The starting design is a 63-residue minibinder that lays two helices and a short tail against a flavodoxin domain-containing protein from Bacillota.

Target sequence: MNKTAVLYKSKYGATKKYAAMLKEELSCDIYEATDYKKVPFENYDCIIFAGAIYAGGISGLNILRKIHKNGKHKKLIILCVGASPFDAKAVEEVSAHNLKEDLNDIPLFYARGAWNESGMTFKDRTLCKMLQKMIARQDTASFEPWMKELLCSQGKICDWTDKKYLLPLLKYLKEEPSTPA

Starting binder: DEDEDEDEEERREYAFRLLKKAEAFIRKNGSASNISDNVFDEDGLSLKQYFRLLQIAFAFFFS

Modelled complex:
């Protein structure tokens, strides 16, 4: 029997929504990553770690390292959640930056999250406004898609969460199940 | 909650420094529309590379 657990670390809620979607699709158990000491890892064939991207880092990475170090018998998959449209090169750089030599073989998938400036902390909103101001001064001919999205999202509430972003991860699970039935 | 811990503060400070360096780069070189990928600052970074770092630091950031 293939059993999957999702551990999630969510900052503004989008990562938690994806954990719930995975529970629906896989009939898996979901846990907050901060409760990892209570998780019966030996009961699971596959662990999906879902972390929000914050300032170039995957939230909860220290917990993921502890799971990886201790879970030599487990299959691990990372889902990182961010507000930017998918960009394969950028996702690869997030992976390289966060998954040093000790984590570099773990498959990583990206799902687009959400944007809500009024729900941000004061510090996060201030940085967001600084970036938007700097980008807005650039020639529009030099705009990459993420820059256009950033300016178009200014002052808006956007929720791009969608089960379609989980399809690559779900396909990966079908092609390489964690254990034989 | 660990989202307000020292690690998150370090990431915020890094993101702020990137913004200030990119802004200084643009100001020093005068025209954003004409700053080519061949122009580098004292850290060896082009404006395109700064925008890539900012993309990673910020646009993935708010979920």

The first helix runs past target Y54, L127 and M130. The second reaches target I53, E93 and W146, and the tail lies by target A83 and W115. All structures and binding changes here come from computation on predicted interfaces, not from measurement. Each step alters the running best, initially this design, and "position" always refers to the binder.

The first step makes D to P at position 3, which has no stable contact, and L to V at position 19, which rests on target M130, L131 and M134. Is this variant predicted to out-bind the running best?

No, it ties, and the starting design stays. Proline makes a backbone hydrogen bond to target N62, while the shorter valine loses M134, so gain and loss may cancel.

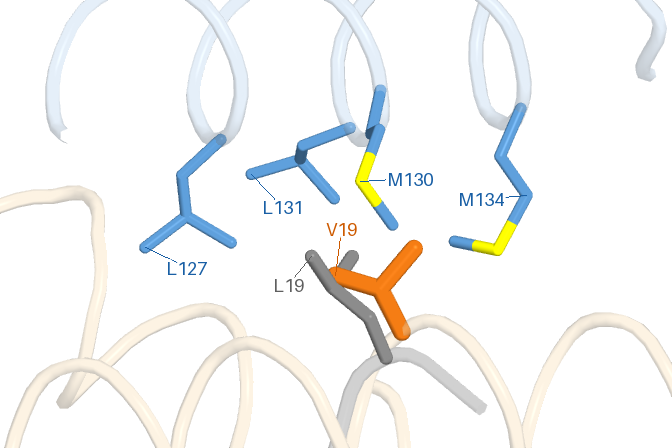
L to V at position 19 is shown by target M130, L131 and M134, with old side chains gray, new ones orange and target residues blue. The close-ups each come from a single predicted structure, whose polar contacts are dashed; the text follows the consensus of the predictions, so the two can differ.

Take F to W at position 58, against target L127 and L131, and F to Y at position 62, against target W115, M120, D124 and C128. Does predicted binding rise?

No, it stays flat, and neither is kept. Tryptophan reaches target A83, S84, W115 and L150, but tyrosine only grazes a different patch. The larger ring may compensate for a displaced tail.

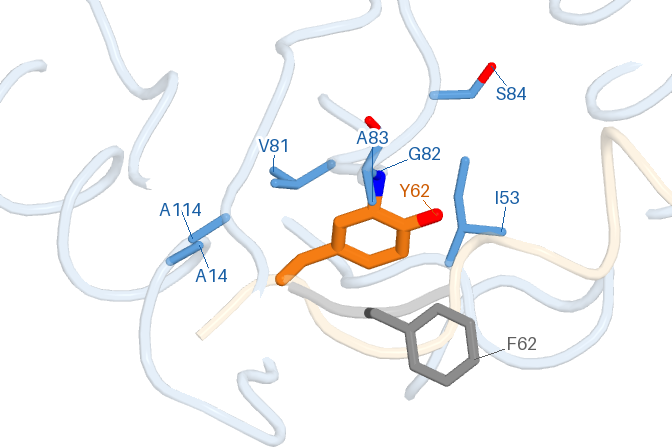
F to Y at position 62 appears near target A14, A83 and A114, with the old binder overlaid on the new pose.

Consider L to T at position 54, which touches target L131 and M134, and Q to L at position 55, which hydrogen-bonds to target D87 and touches W146. Is predicted binding up, down or flat?

Down, so both are dropped. Threonine barely reaches its nonpolar neighbors, and leucine keeps target W146 but loses the bond to D87. Either loss could be responsible.

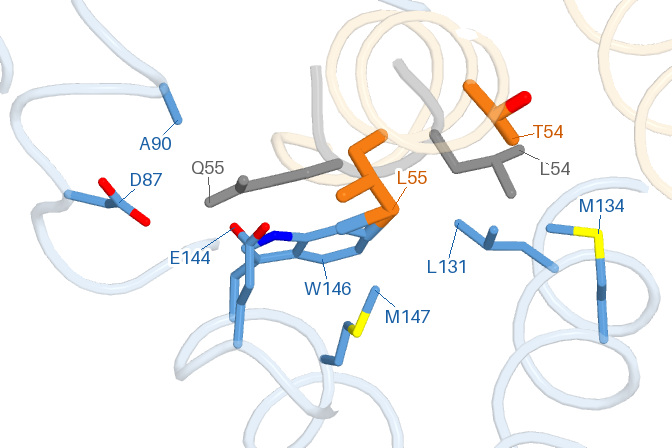
L to T at position 54 and Q to L at position 55 appear with target D87, L131, M134 and W146.

Now make S to P at position 31, a loop site without a steady partner, and A to M at position 59, which touches target W146 and shares a backbone hydrogen bond with S84. Does this strengthen or weaken the modelled complex?

It strengthens it, and both enter the running best. Methionine lies against target S84, W146 and L150 and adds a backbone bond to A83, while proline just brushes target Q138. The long, flexible side chain plausibly fills nonpolar space that alanine leaves empty, though proline may also help by stiffening the loop.

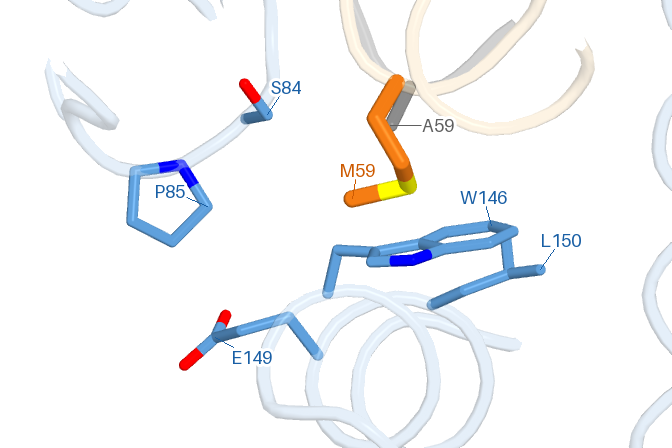
A to M at position 59 is shown among target S84, W146 and L150.

This step makes R to Q at position 12, salt-bridged to target D124 but near positive K11 and K123, and F to H at position 62, whose target partners include W115 and C128. How does predicted affinity change?

It holds steady, and neither is kept. Glutamine hydrogen-bonds to target Y54 and D124, while histidine loses W115 and C128. Relief from charge repulsion may offset the lost salt bridge and packing.

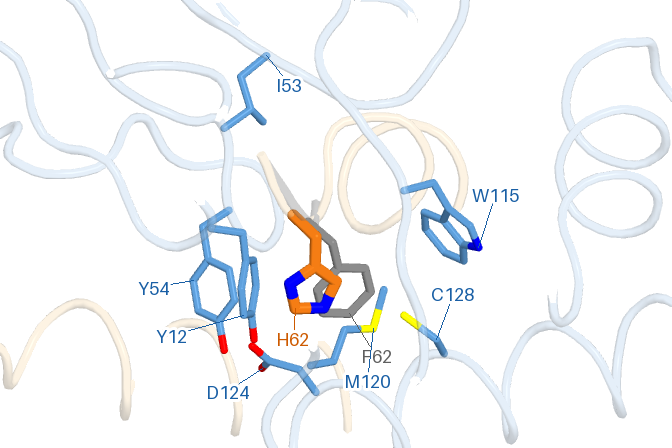
F to H at position 62 is shown with target Y12, W115, M120 and C128.

Pair E to L at position 23, beside target M134, with Q to L at position 55, bonded to target D87. Can this variant out-bind the running best in the prediction?

No, it falls short and is discarded. The leucines retain target M134 and W146 respectively, but the D87 bond disappears. Both steps with leucine at position 55 lose ground, suggesting that a polar side chain matters there, although neither tests it alone.

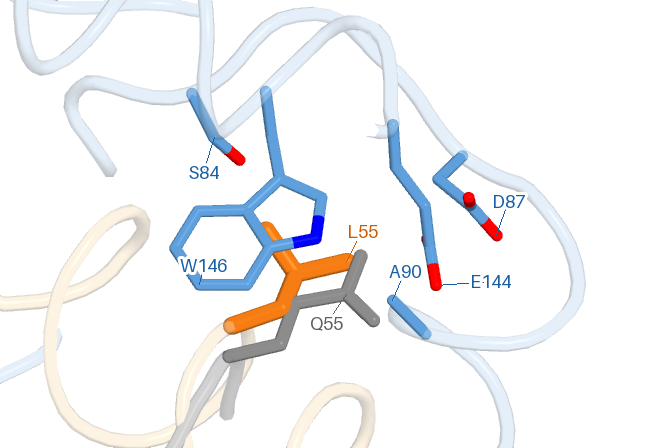
Q to L at position 55 is drawn beside target D87 and W146.

Combine L to A at position 54, on target L131; F to L at position 58, on target L127 and L131; and F to Y at position 60, among target I53, G82, A90, V91, V94 and Y110. Does computed binding rise?

No, it falls, and all are dropped. Alanine hardly reaches target L131, leucine keeps both partners, and tyrosine trades G82 and V91 for S84. Reduced nonpolar bulk, or a hydroxyl in a largely greasy pocket, could explain the decline.

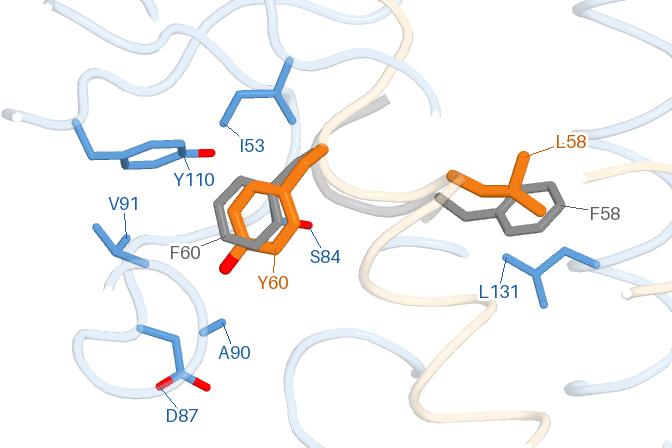
F to Y at position 60 and F to L at position 58 appear with target I53, V91, Y110 and L131.

Try Q to R at position 55, bonded to target D87; F to P at position 62, by target W115 and M120; and S to Q at position 63, along target V81, G82 and A83. Is modelled binding up, down or flat?

Flat, so the running best stands. Arginine forms a salt bridge with target D87. Proline leaves the target's W115 patch, but the glutamine backbone bonds to target Y12, G13, A14 and T15. Hydrogen bonding may replace the lost ring packing.

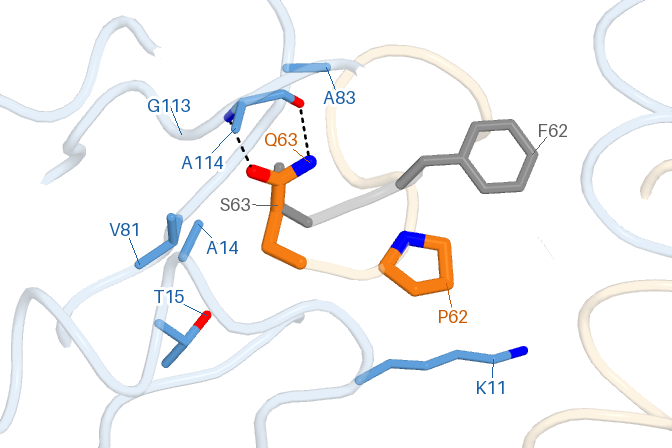
S to Q at position 63 and F to P at position 62 appear with target K11, A14, T15 and A114.

Next come R to L at position 11, on target Y54 and G57; F to Y at position 62, in the target's W115 patch; and S to A at position 63, bonded to the backbone of target A83. Do they strengthen or weaken the predicted complex?

They do neither and are set aside. Leucine adds target A55, tyrosine this time stays by W115, and alanine loses the hydrogen bond but touches A52. Modest packing gains may cover that loss.

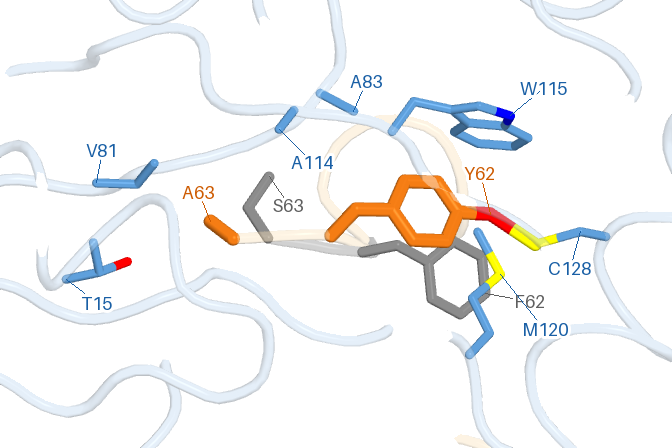
F to Y at position 62 and S to A at position 63 are drawn with target V81, A83, W115 and M120.

Make F to L at position 16, against target L127 and M130, and S to G at position 63, along target V81, G82 and A83. What happens to predicted affinity?

It holds steady, and neither is adopted. Leucine preserves both contacts, while glycine only skims its surroundings. Apparently neither the ring nor the serine hydroxyl is essential.

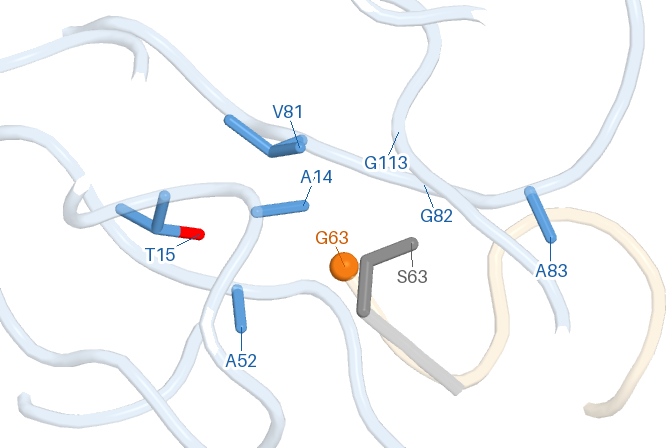
S to G at position 63 is shown near target V81, G82 and A83.

This step joins E to M at position 4, on target K9; R to Y at position 11, on target Y54 and G57; and R to E at position 12, salt-bridged to target D124. Is the variant expected to out-bind the running best?

No, it ties and is not kept. Methionine adds target I63, tyrosine retains Y54, and glutamate sits near negative D124. With target K11 and K123 also close, position 12 probably meets both attraction and repulsion whichever charge it carries.

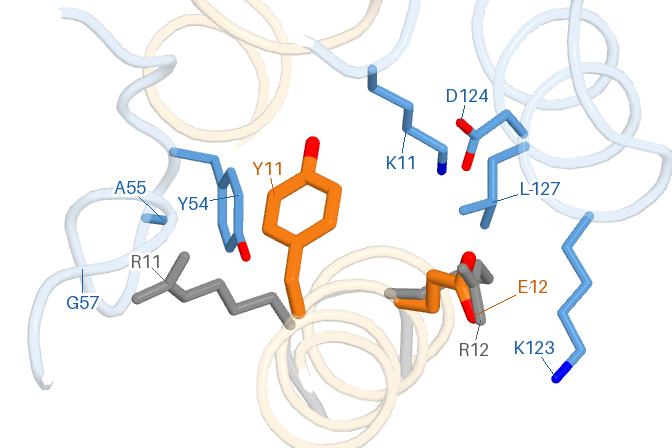
R to E at position 12 and R to Y at position 11 appear with target K11, Y54, K123 and D124.

Take E to D at position 4, on target K9; P to L at position 31, grazing target Q138; and I to F at position 56, on target E93. Does predicted binding rise?

No, it stays flat, leaving the running best unchanged. Phenylalanine adds target G56, V94 and H97, aspartate loses K9, and leucine remains peripheral. The contacts do not settle why the extra packing brings no gain.

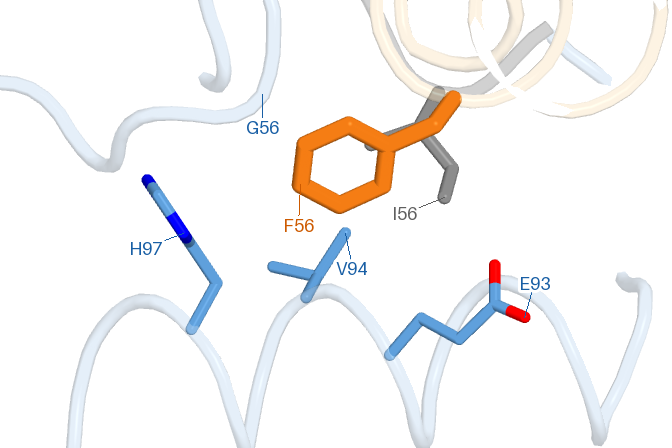
I to F at position 56 is shown among target G56, E93, V94 and H97.

Consider Q to E at position 55, bonded to target D87; F to R at position 58, on target L127 and L131; and F to V at position 60, in the pocket between target I53 and Y110. Is computed binding up, down or flat?

Down, by a wide margin, and all are rejected. Glutamate faces negative target D87 and E144, arginine abandons the two leucines for S84, W146 and L150, and valine reaches only I53 and A55. Binder M59 also loses its bond to the backbone of target S84. Repulsion, a charge amid nonpolar groups and an underfilled pocket may all contribute.

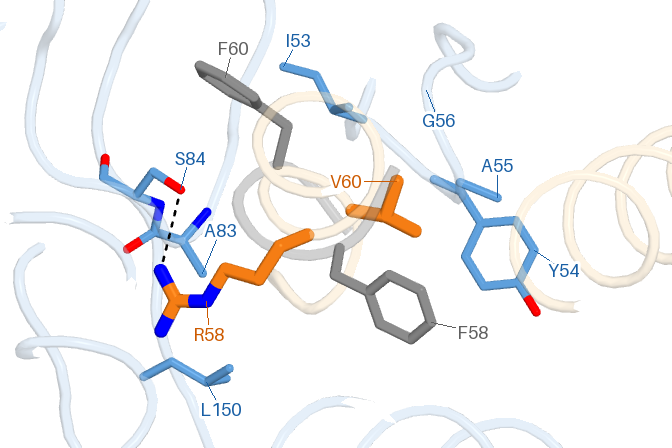
F to V at position 60 and F to R at position 58 appear with target I53, A55, S84 and L150.

Now make D to F at position 7, hydrogen-bonded to target N62; L to I at position 19, on target M130 and L131; and E to Q at position 23, on target M134. Does this strengthen or weaken the modelled complex?

It strengthens it, and all three are carried forward. Phenylalanine settles against target Y54, G57, I58 and S59, while the other two keep their partners. Binder R11 gains a bond to the backbone of target A55. Covering that loop with a ring is a plausible cause, though the step does not isolate it.

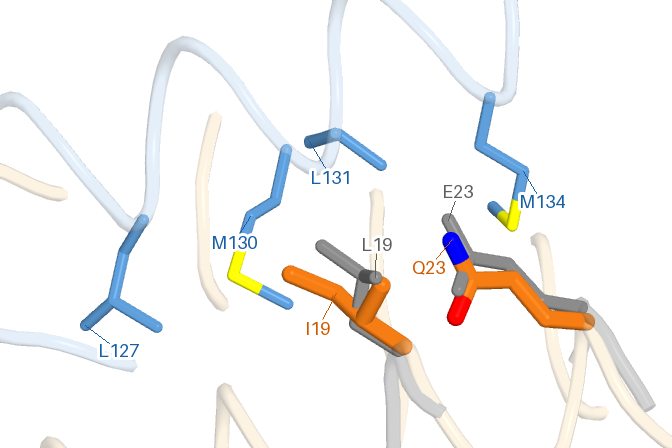
L to I at position 19 and E to Q at position 23 are drawn with target M130, L131 and M134.

Pair F to Y at position 16, on target L127 and M130, with F to S at position 61, on target Y54, A55 and L127. How does predicted affinity change?

It rises, and both join the running best. Tyrosine keeps the same partners, while serine stays by target Y54 and hydrogen-bonds to the A55 backbone. A small polar group may suit this loop edge better than a ring, but tyrosine could share the credit.

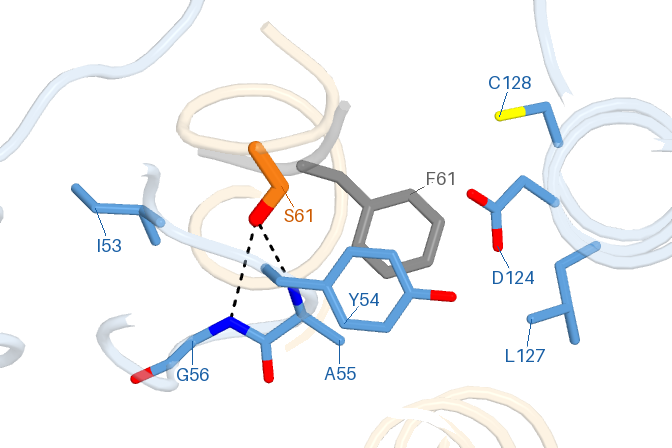
F to S at position 61 is shown beside target Y54, A55 and L127.

Combine F to E at position 7, on the target's Y54 loop; I to N at position 26, brushing target Q138; and S to F at position 61, bonded to target A55. Is this variant predicted to out-bind the running best?

No, it falls short and is dropped. Asparagine bonds to target Q138, but glutamate loses the loop packing and phenylalanine makes only glancing contacts. Positions 11 and 61 both lose their bonds to target A55, so a looser hold on this loop is the likely cost.

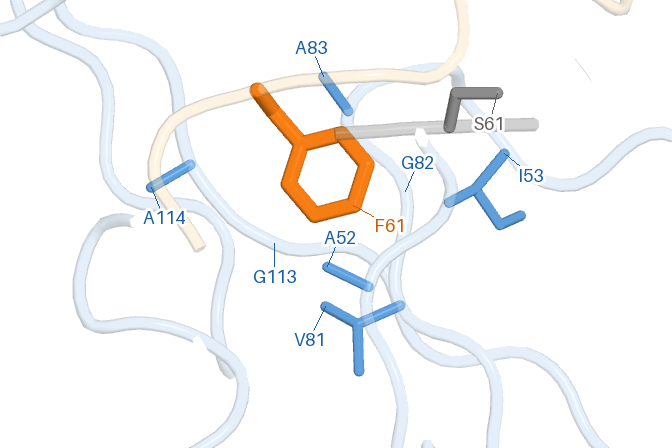
S to F at position 61 appears near target I53, G82 and A83, with the old binder overlaid on the new pose.

The overall best comes from the fifteenth step: DEDEDEFEEERREYAYRLIKKAQAFIRKNGPASNISDNVFDEDGLSLKQYFRLLQIAFMFSFS

It carries F7, Y16, I19, Q23, P31, M59 and S61 as its new residues. It is predicted to bind far better than the start, and its interface is modelled with confidence.

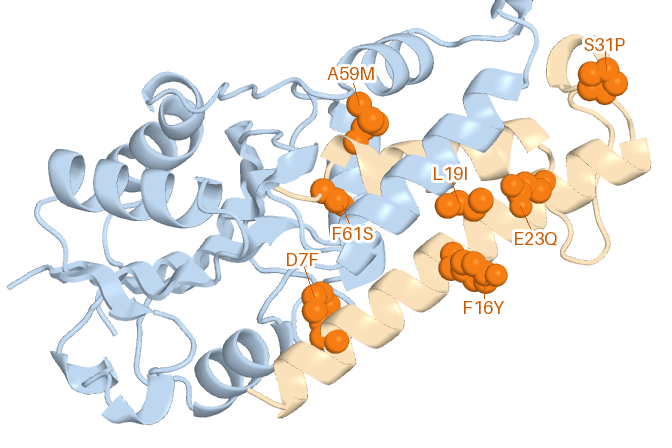
The final complex shows the target in pale blue and the binder in pale orange, with side chains that differ from the start as orange spheres.

The predictions favor a nonpolar core on the binder's second helix: leucine at position 54 and a large ring at position 58 against target L131, methionine at position 59 toward target W146 and L150, and phenylalanine at position 60 between target I53 and Y110. Around the target's Y54 loop, they favor a ring at position 7 and a small hydrogen-bonding side chain at position 61. Positions 16 and 19 supply nonpolar surface for target M130, and position 55 appears to suit glutamine or arginine near target D87. Positions 11, 12, 62 and 63 accept varied chemistry without evident gain.

The predictions argue against shrinking positions 54 and 60, putting charge at positions 7 or 58, and placing leucine or glutamate at position 55. Because every step combines substitutions, each of these preferences remains an inference.